Designing a minibinder for a Psychroserpens glycosyl transferase

The target is a family 2 glycosyl transferase from Psychroserpens, possibly a single domain of it.

Target sequence: MRIGIIIIFHNDEKKINTNSFIKYCNKTERIEFCLVNNHSKDDTYFVLKEIKAQCNNVSVVNIKKFKADNQAIKAGARYMFNHTNFNHIGYISMSILNKTNGVLMTLLETINKNQNAIATYNAMVLSSREVKQTMFQKLFSVIDHLTQLNLENQYIESRLSGKY

Starting binder: EYYLDERTAAIRDPDGRVLARFANVEDAREALYLLGFEPDEDVEVLGPDGPETPETQRANRERNRRRLEEYLARQRQ

Every structure here, and every rise, fall or tie in affinity, is estimated by computation rather than measured.

Problem: Trial 1 swaps L to D at binder position 46, a strand residue lying against the target's K49, K52 and V60. How does it compare with the reference, the best design so far and at present the starting binder?

Solution: Predicted affinity holds steady, and the reference stays. D46 keeps the backbone hydrogen bonding to V60 and forms salt bridges with both lysines, which probably offset the lost nonpolar contact.

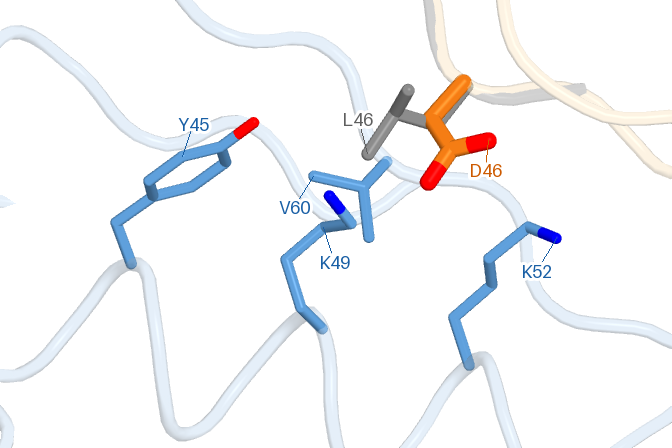
L to D at position 46 near Y45, K49, K52 and V60, with the old side chain gray, the new one orange and target residues blue. In every panel, a dashed line is a polar contact in that particular model; a bond that most other predictions lack is treated as absent in the text.

Problem: Trial 2 swaps E to I at position 38, a loop residue whose backbone hydrogen-bonds to the target's R78, and L to I at position 46, beside the same lysines. What follows?

Solution: The pair comes out ahead in the prediction and becomes the reference. Backbone bonds persist at both positions, and I46 still rests against K49 and K52. Isoleucine's preference for strands may help, but neither swap can be credited separately.

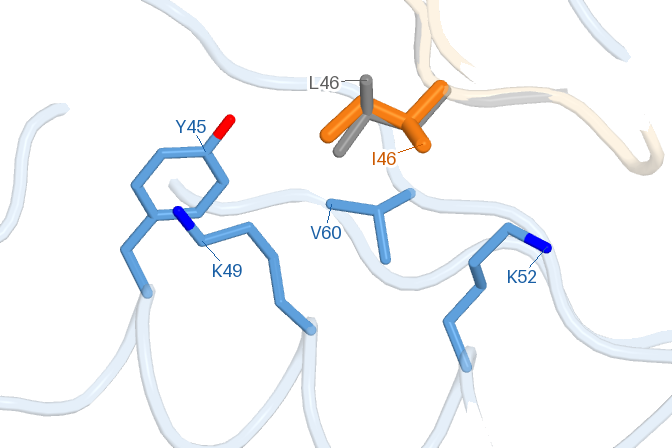
L to I at position 46, with the target's Y45, K49, K52 and V60.

Problem: Trial 3 swaps L to E at position 34, where the first helix nestles against the target's A77, R78, F81, M135 and F136. How does glutamate fare?

Solution: Predicted affinity falls sharply. E34 hydrogen-bonds to the backbone of M135 but loses A77, R78 and F81. Putting a charge in this largely nonpolar patch likely costs more than the bond returns.

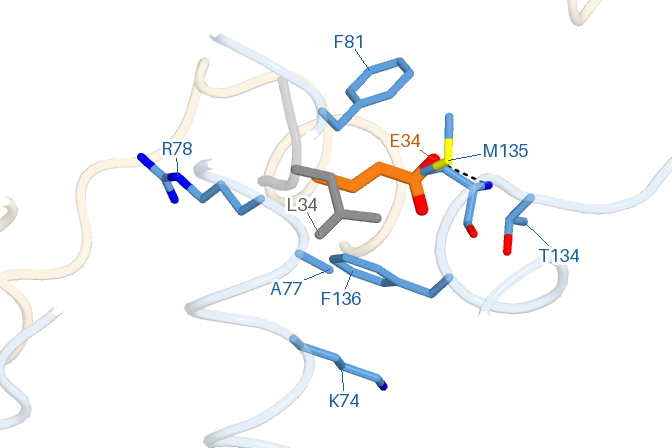
L to E at position 34, with target residues including A77, R78, F81, M135 and F136.

Problem: Trial 4 swaps G to N at position 36, in a loop grazing the target's R78 and N82, and N to V at position 64, where the second helix hydrogen-bonds to N82. What is the effect?

Solution: The variant comes out far behind in the prediction, and its placement on the target is uncertain. Valine cannot make asparagine's side-chain bond, and the loop may need glycine's flexibility. Either swap could be responsible.

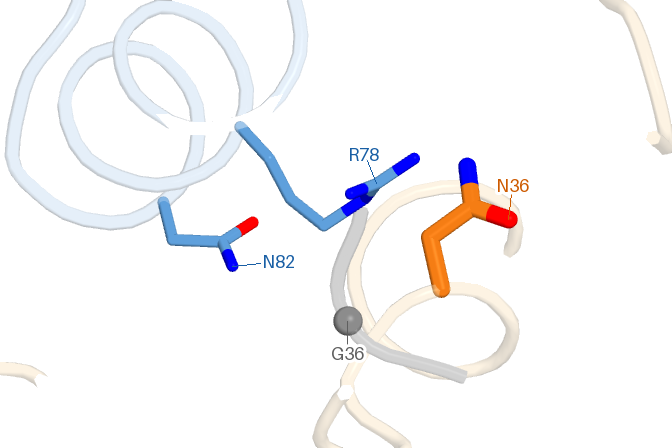
G to N at position 36, with the target's R78 and N82.

Problem: Trial 5 swaps E to K at position 30 and D to S at position 40. Binder E30 forms a salt bridge with the target's K74, hydrogen-bonds to T134 and touches F136, while binder D40 pairs with K67. Where does this lead?

Solution: Predicted affinity falls a long way, and no reliable binding arrangement emerges. Both acids are gone and a lysine would face K74, so poor charge matching is plausible, though the blame cannot be divided.

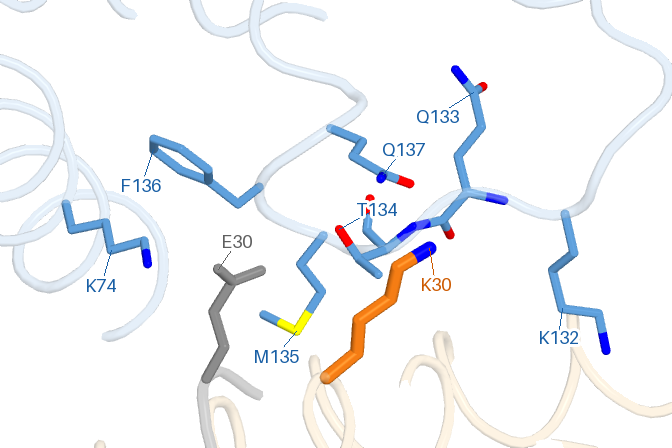
E to K at position 30, overlaid on the earlier design's pose near the target's K74, T134 and F136.

Problem: Trial 6 swaps P to W at position 48, a loop residue that only brushes the target's K52, S59 and Y79. What does the larger side chain do?

Solution: It leaves the design far behind in the prediction. W48 reaches the target's E32, N57, V58, S59 and H83, but binder E41 loses its backbone bond to K64 and binder D27 leaves T134. The bulky ring may fit only by disturbing the interface elsewhere.

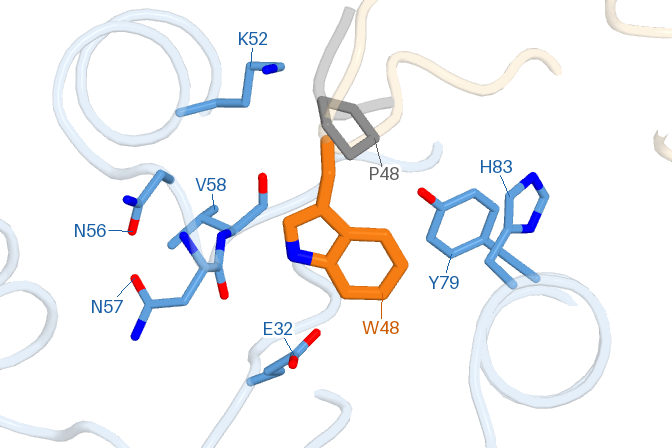
P to W at position 48, with target residues including E32, N57, V58 and H83.

Problem: Trial 7 swaps L to V at position 4, in the binder's first strand and without lasting target contact. Does it matter?

Solution: Predicted affinity rises, and this becomes the reference. V4 also stays clear of the target, so contacts do not explain the gain. Valine may suit the strand better.

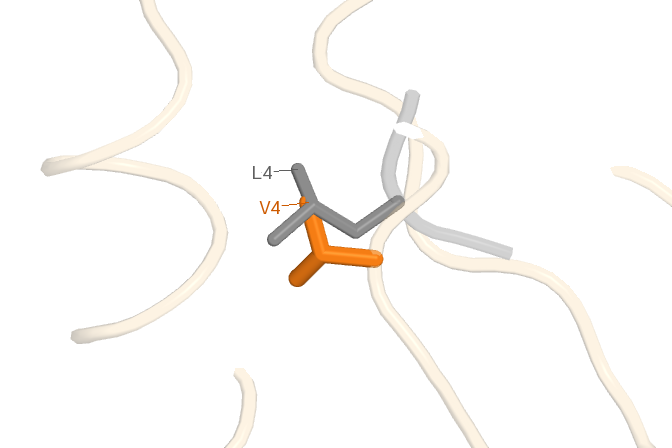
L to V at position 4, with no target residue close enough to draw.

Problem: Trial 8 swaps A to E at position 59, a second-helix residue with no regular target partner. What changes?

Solution: The prediction is about level, so the reference stays. E59 finds no partner either and probably faces solvent. Binder Y71 picks up contact with the target's T134, without evident benefit.

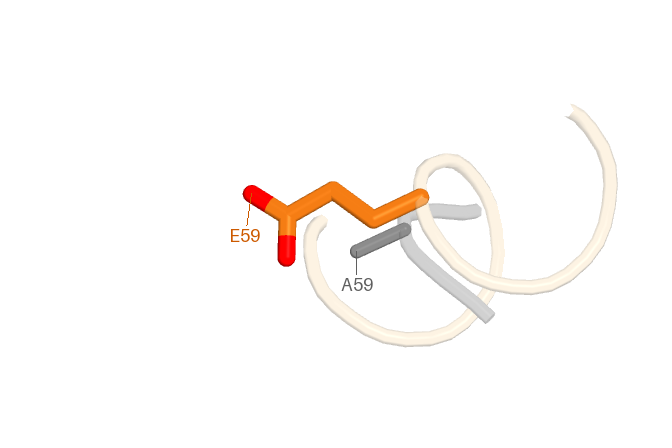
A to E at position 59, with no target residue within drawing range.

Problem: Trial 9 swaps Y to E at position 33, where the first helix leans on the target's K74 and R78. How does an acid do beside these basic residues?

Solution: Predicted affinity falls steeply, and the binder can no longer be placed with confidence. Tyrosine's ring probably covers the long nonpolar stems of those side chains in a way glutamate cannot.

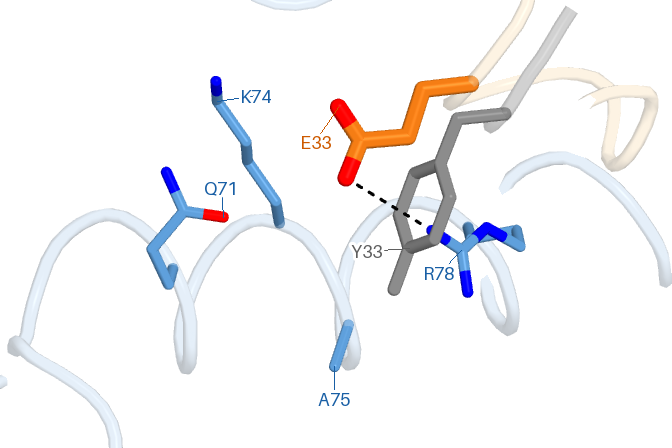
Y to E at position 33, with the target's Q71, K74, A75 and R78.

Problem: Trial 10 swaps E to Q at position 30, the partner of the target's K74, and L to R at position 35, which touches the target's M135. What results?

Solution: The pair comes out far behind in the prediction, and the binder shifts. Q30 keeps the bond to T134 but has no salt bridge, R35 merely skims the target's Q71, and binder Y33 loses K74 and R78. The lost charge pair, the lost nonpolar contact or both could be the cause.

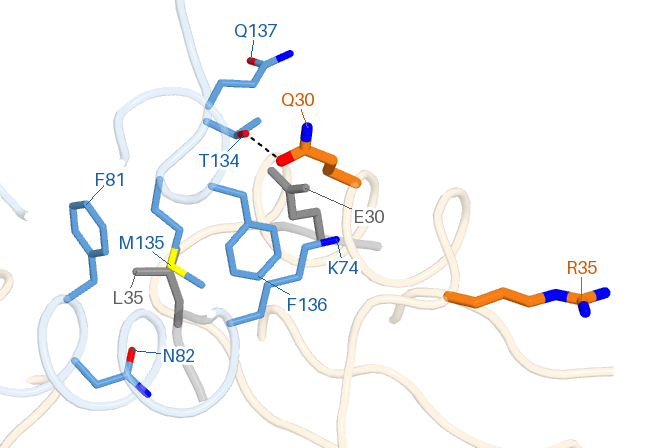
E to Q at position 30 and L to R at position 35, with target residues including K74, T134, M135 and F136.

Problem: Trial 11 swaps E to P at position 41, a loop residue whose backbone hydrogen-bonds to the target's K64. How does proline compare?

Solution: Predicted affinity is essentially unchanged, and the swap is not kept. P41 has only faint contact with K64, suggesting that little depends on this position.

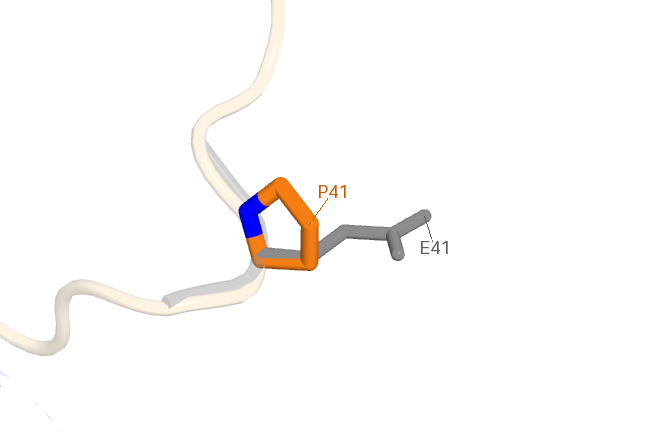
E to P at position 41, with no target residue near enough to show.

Problem: Trial 12 swaps E to M at position 1, which has no stable target contact, E to P at position 41, by the target's K64, and P to L at position 48, lightly touching K52, S59 and Y79. What do they do together?

Solution: Predicted affinity rises, and all three enter the reference. M1 stays unengaged, and P41 here retains the bond to K64. L48 settles against the target's E32, N57 and V58, with backbone bonds to K52 and Y79. Leucine may fill this space without tryptophan's crowding, making it the likeliest contributor, though it is not tested alone.

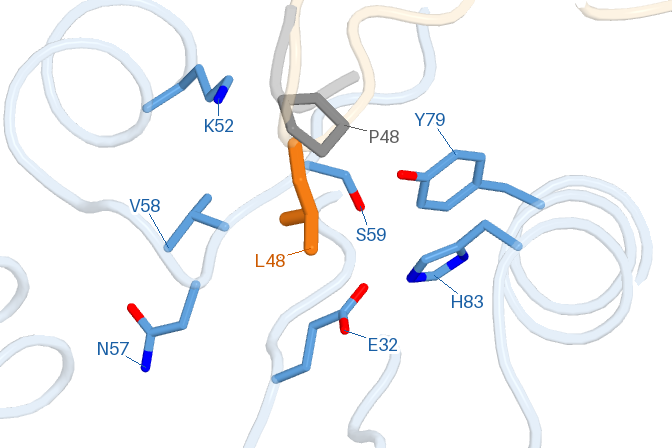
P to L at position 48, with target residues including E32, K52, N57, V58 and Y79.

Problem: Trial 13 swaps E to P at position 6, a loop residue that makes no consistent target contact. What happens?

Solution: The designs roughly tie in the prediction, and the reference stands. P6 stays off the target, and binder N60 loses contact with the target's N82. The loop apparently tolerates proline.

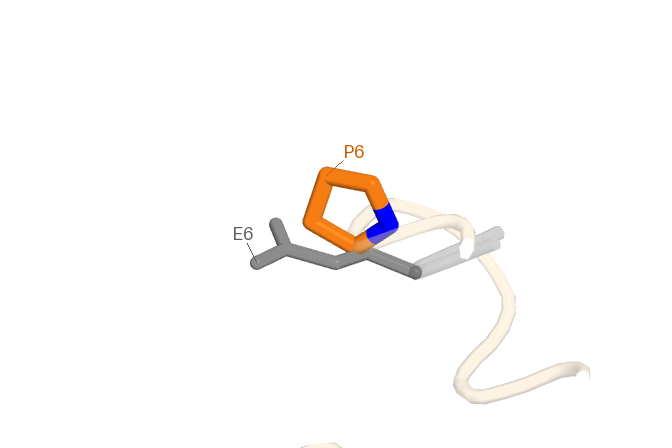
E to P at position 6, with no target residue close enough to appear.

Problem: Trial 14 swaps Y to E at position 71 in the second helix. This tyrosine touches the target's T134 and M135 in the starting design but has no dependable contact in the reference. Which way does it go?

Solution: The variant comes out ahead in the prediction and becomes the reference. E71 gains no steady partner, and binder R67 loses its bond to the backbone of the target's F81, so contacts leave the gain unexplained. General attraction to this lysine-rich surface is one possibility.

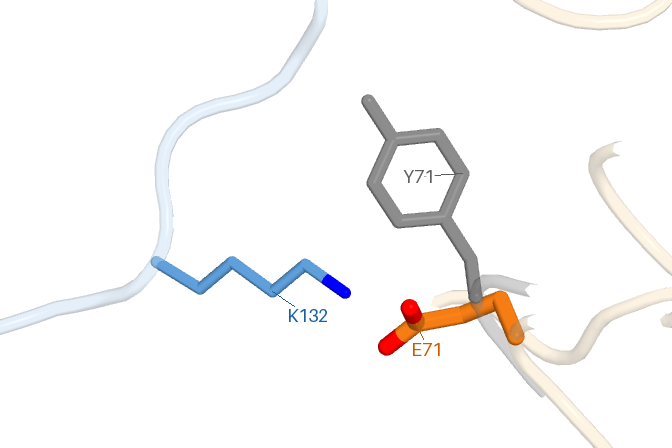
Y to E at position 71, with the target's K132.

Problem: Trial 15 swaps D to N at position 40, which pairs with the target's K67, and L to K at position 48, which lies against E32, N57, V58 and H83. What is the outcome?

Solution: Predicted affinity falls, and the reference stays. N40 loses the salt bridge, although binder D42 takes up K67. K48 pairs with the target's E32 but gives up N57, V58 and H83. The new charge pairs seemingly fail to repay these losses, and either swap may be at fault.

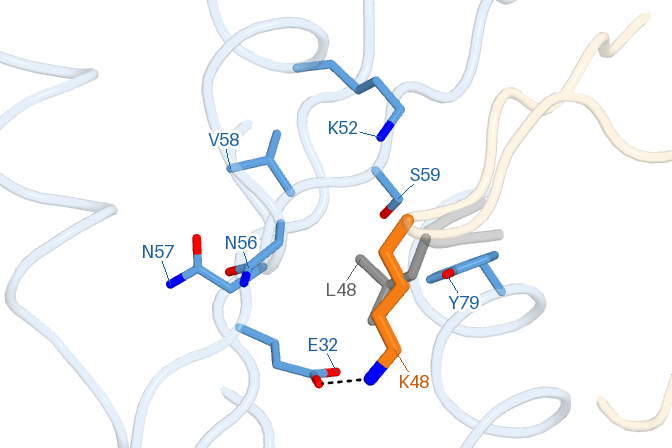
L to K at position 48, with target residues including E32, K52, N57 and V58.

The best design overall comes from trial 14 and is far ahead of the start in the prediction. It carries M1, V4, I38, P41, I46, L48 and E71.

Final binder: MYYVDERTAAIRDPDGRVLARFANVEDAREALYLLGFIPDPDVEVIGLDGPETPETQRANRERNRRRLEEELARQRQ

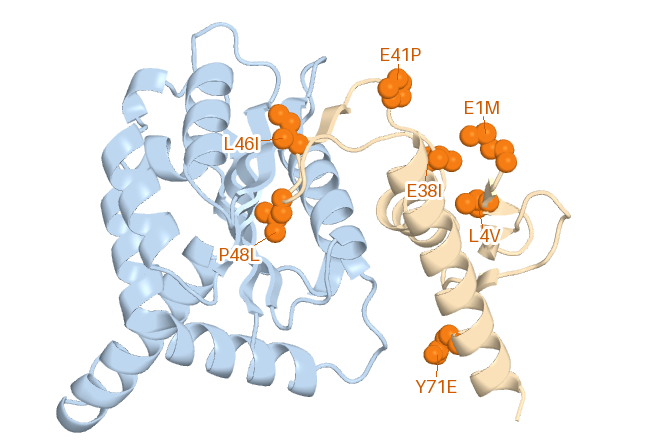
The final complex, with the target pale blue, the binder pale orange and the changed side chains as orange spheres.

The predictions favor a first helix with aromatic Y33 against the target's K74 and R78, and nonpolar L34 in the patch around F81, M135 and F136. Glutamate at either position is strongly disfavored. They also favor keeping binder E30 and D40 opposite the target's K74 and K67, L35 against M135, G36 in its loop and N64 bonded to N82, although all of these are changed only in pairs.

Along the target's strand, the modelled binder uses the backbones of positions 42, 44 and 46 to bond with K64, N62 and V60. Position 46 accepts leucine, isoleucine or aspartate. Position 48 appears to want a medium nonpolar side chain, since tryptophan fares badly and lysine falls behind in the one combination tried. Away from the contacts, the predictions favor V4 and E71. Avoid trading a well-fitted nonpolar side chain at the center of the interface for a charged one merely because a polar partner is nearby.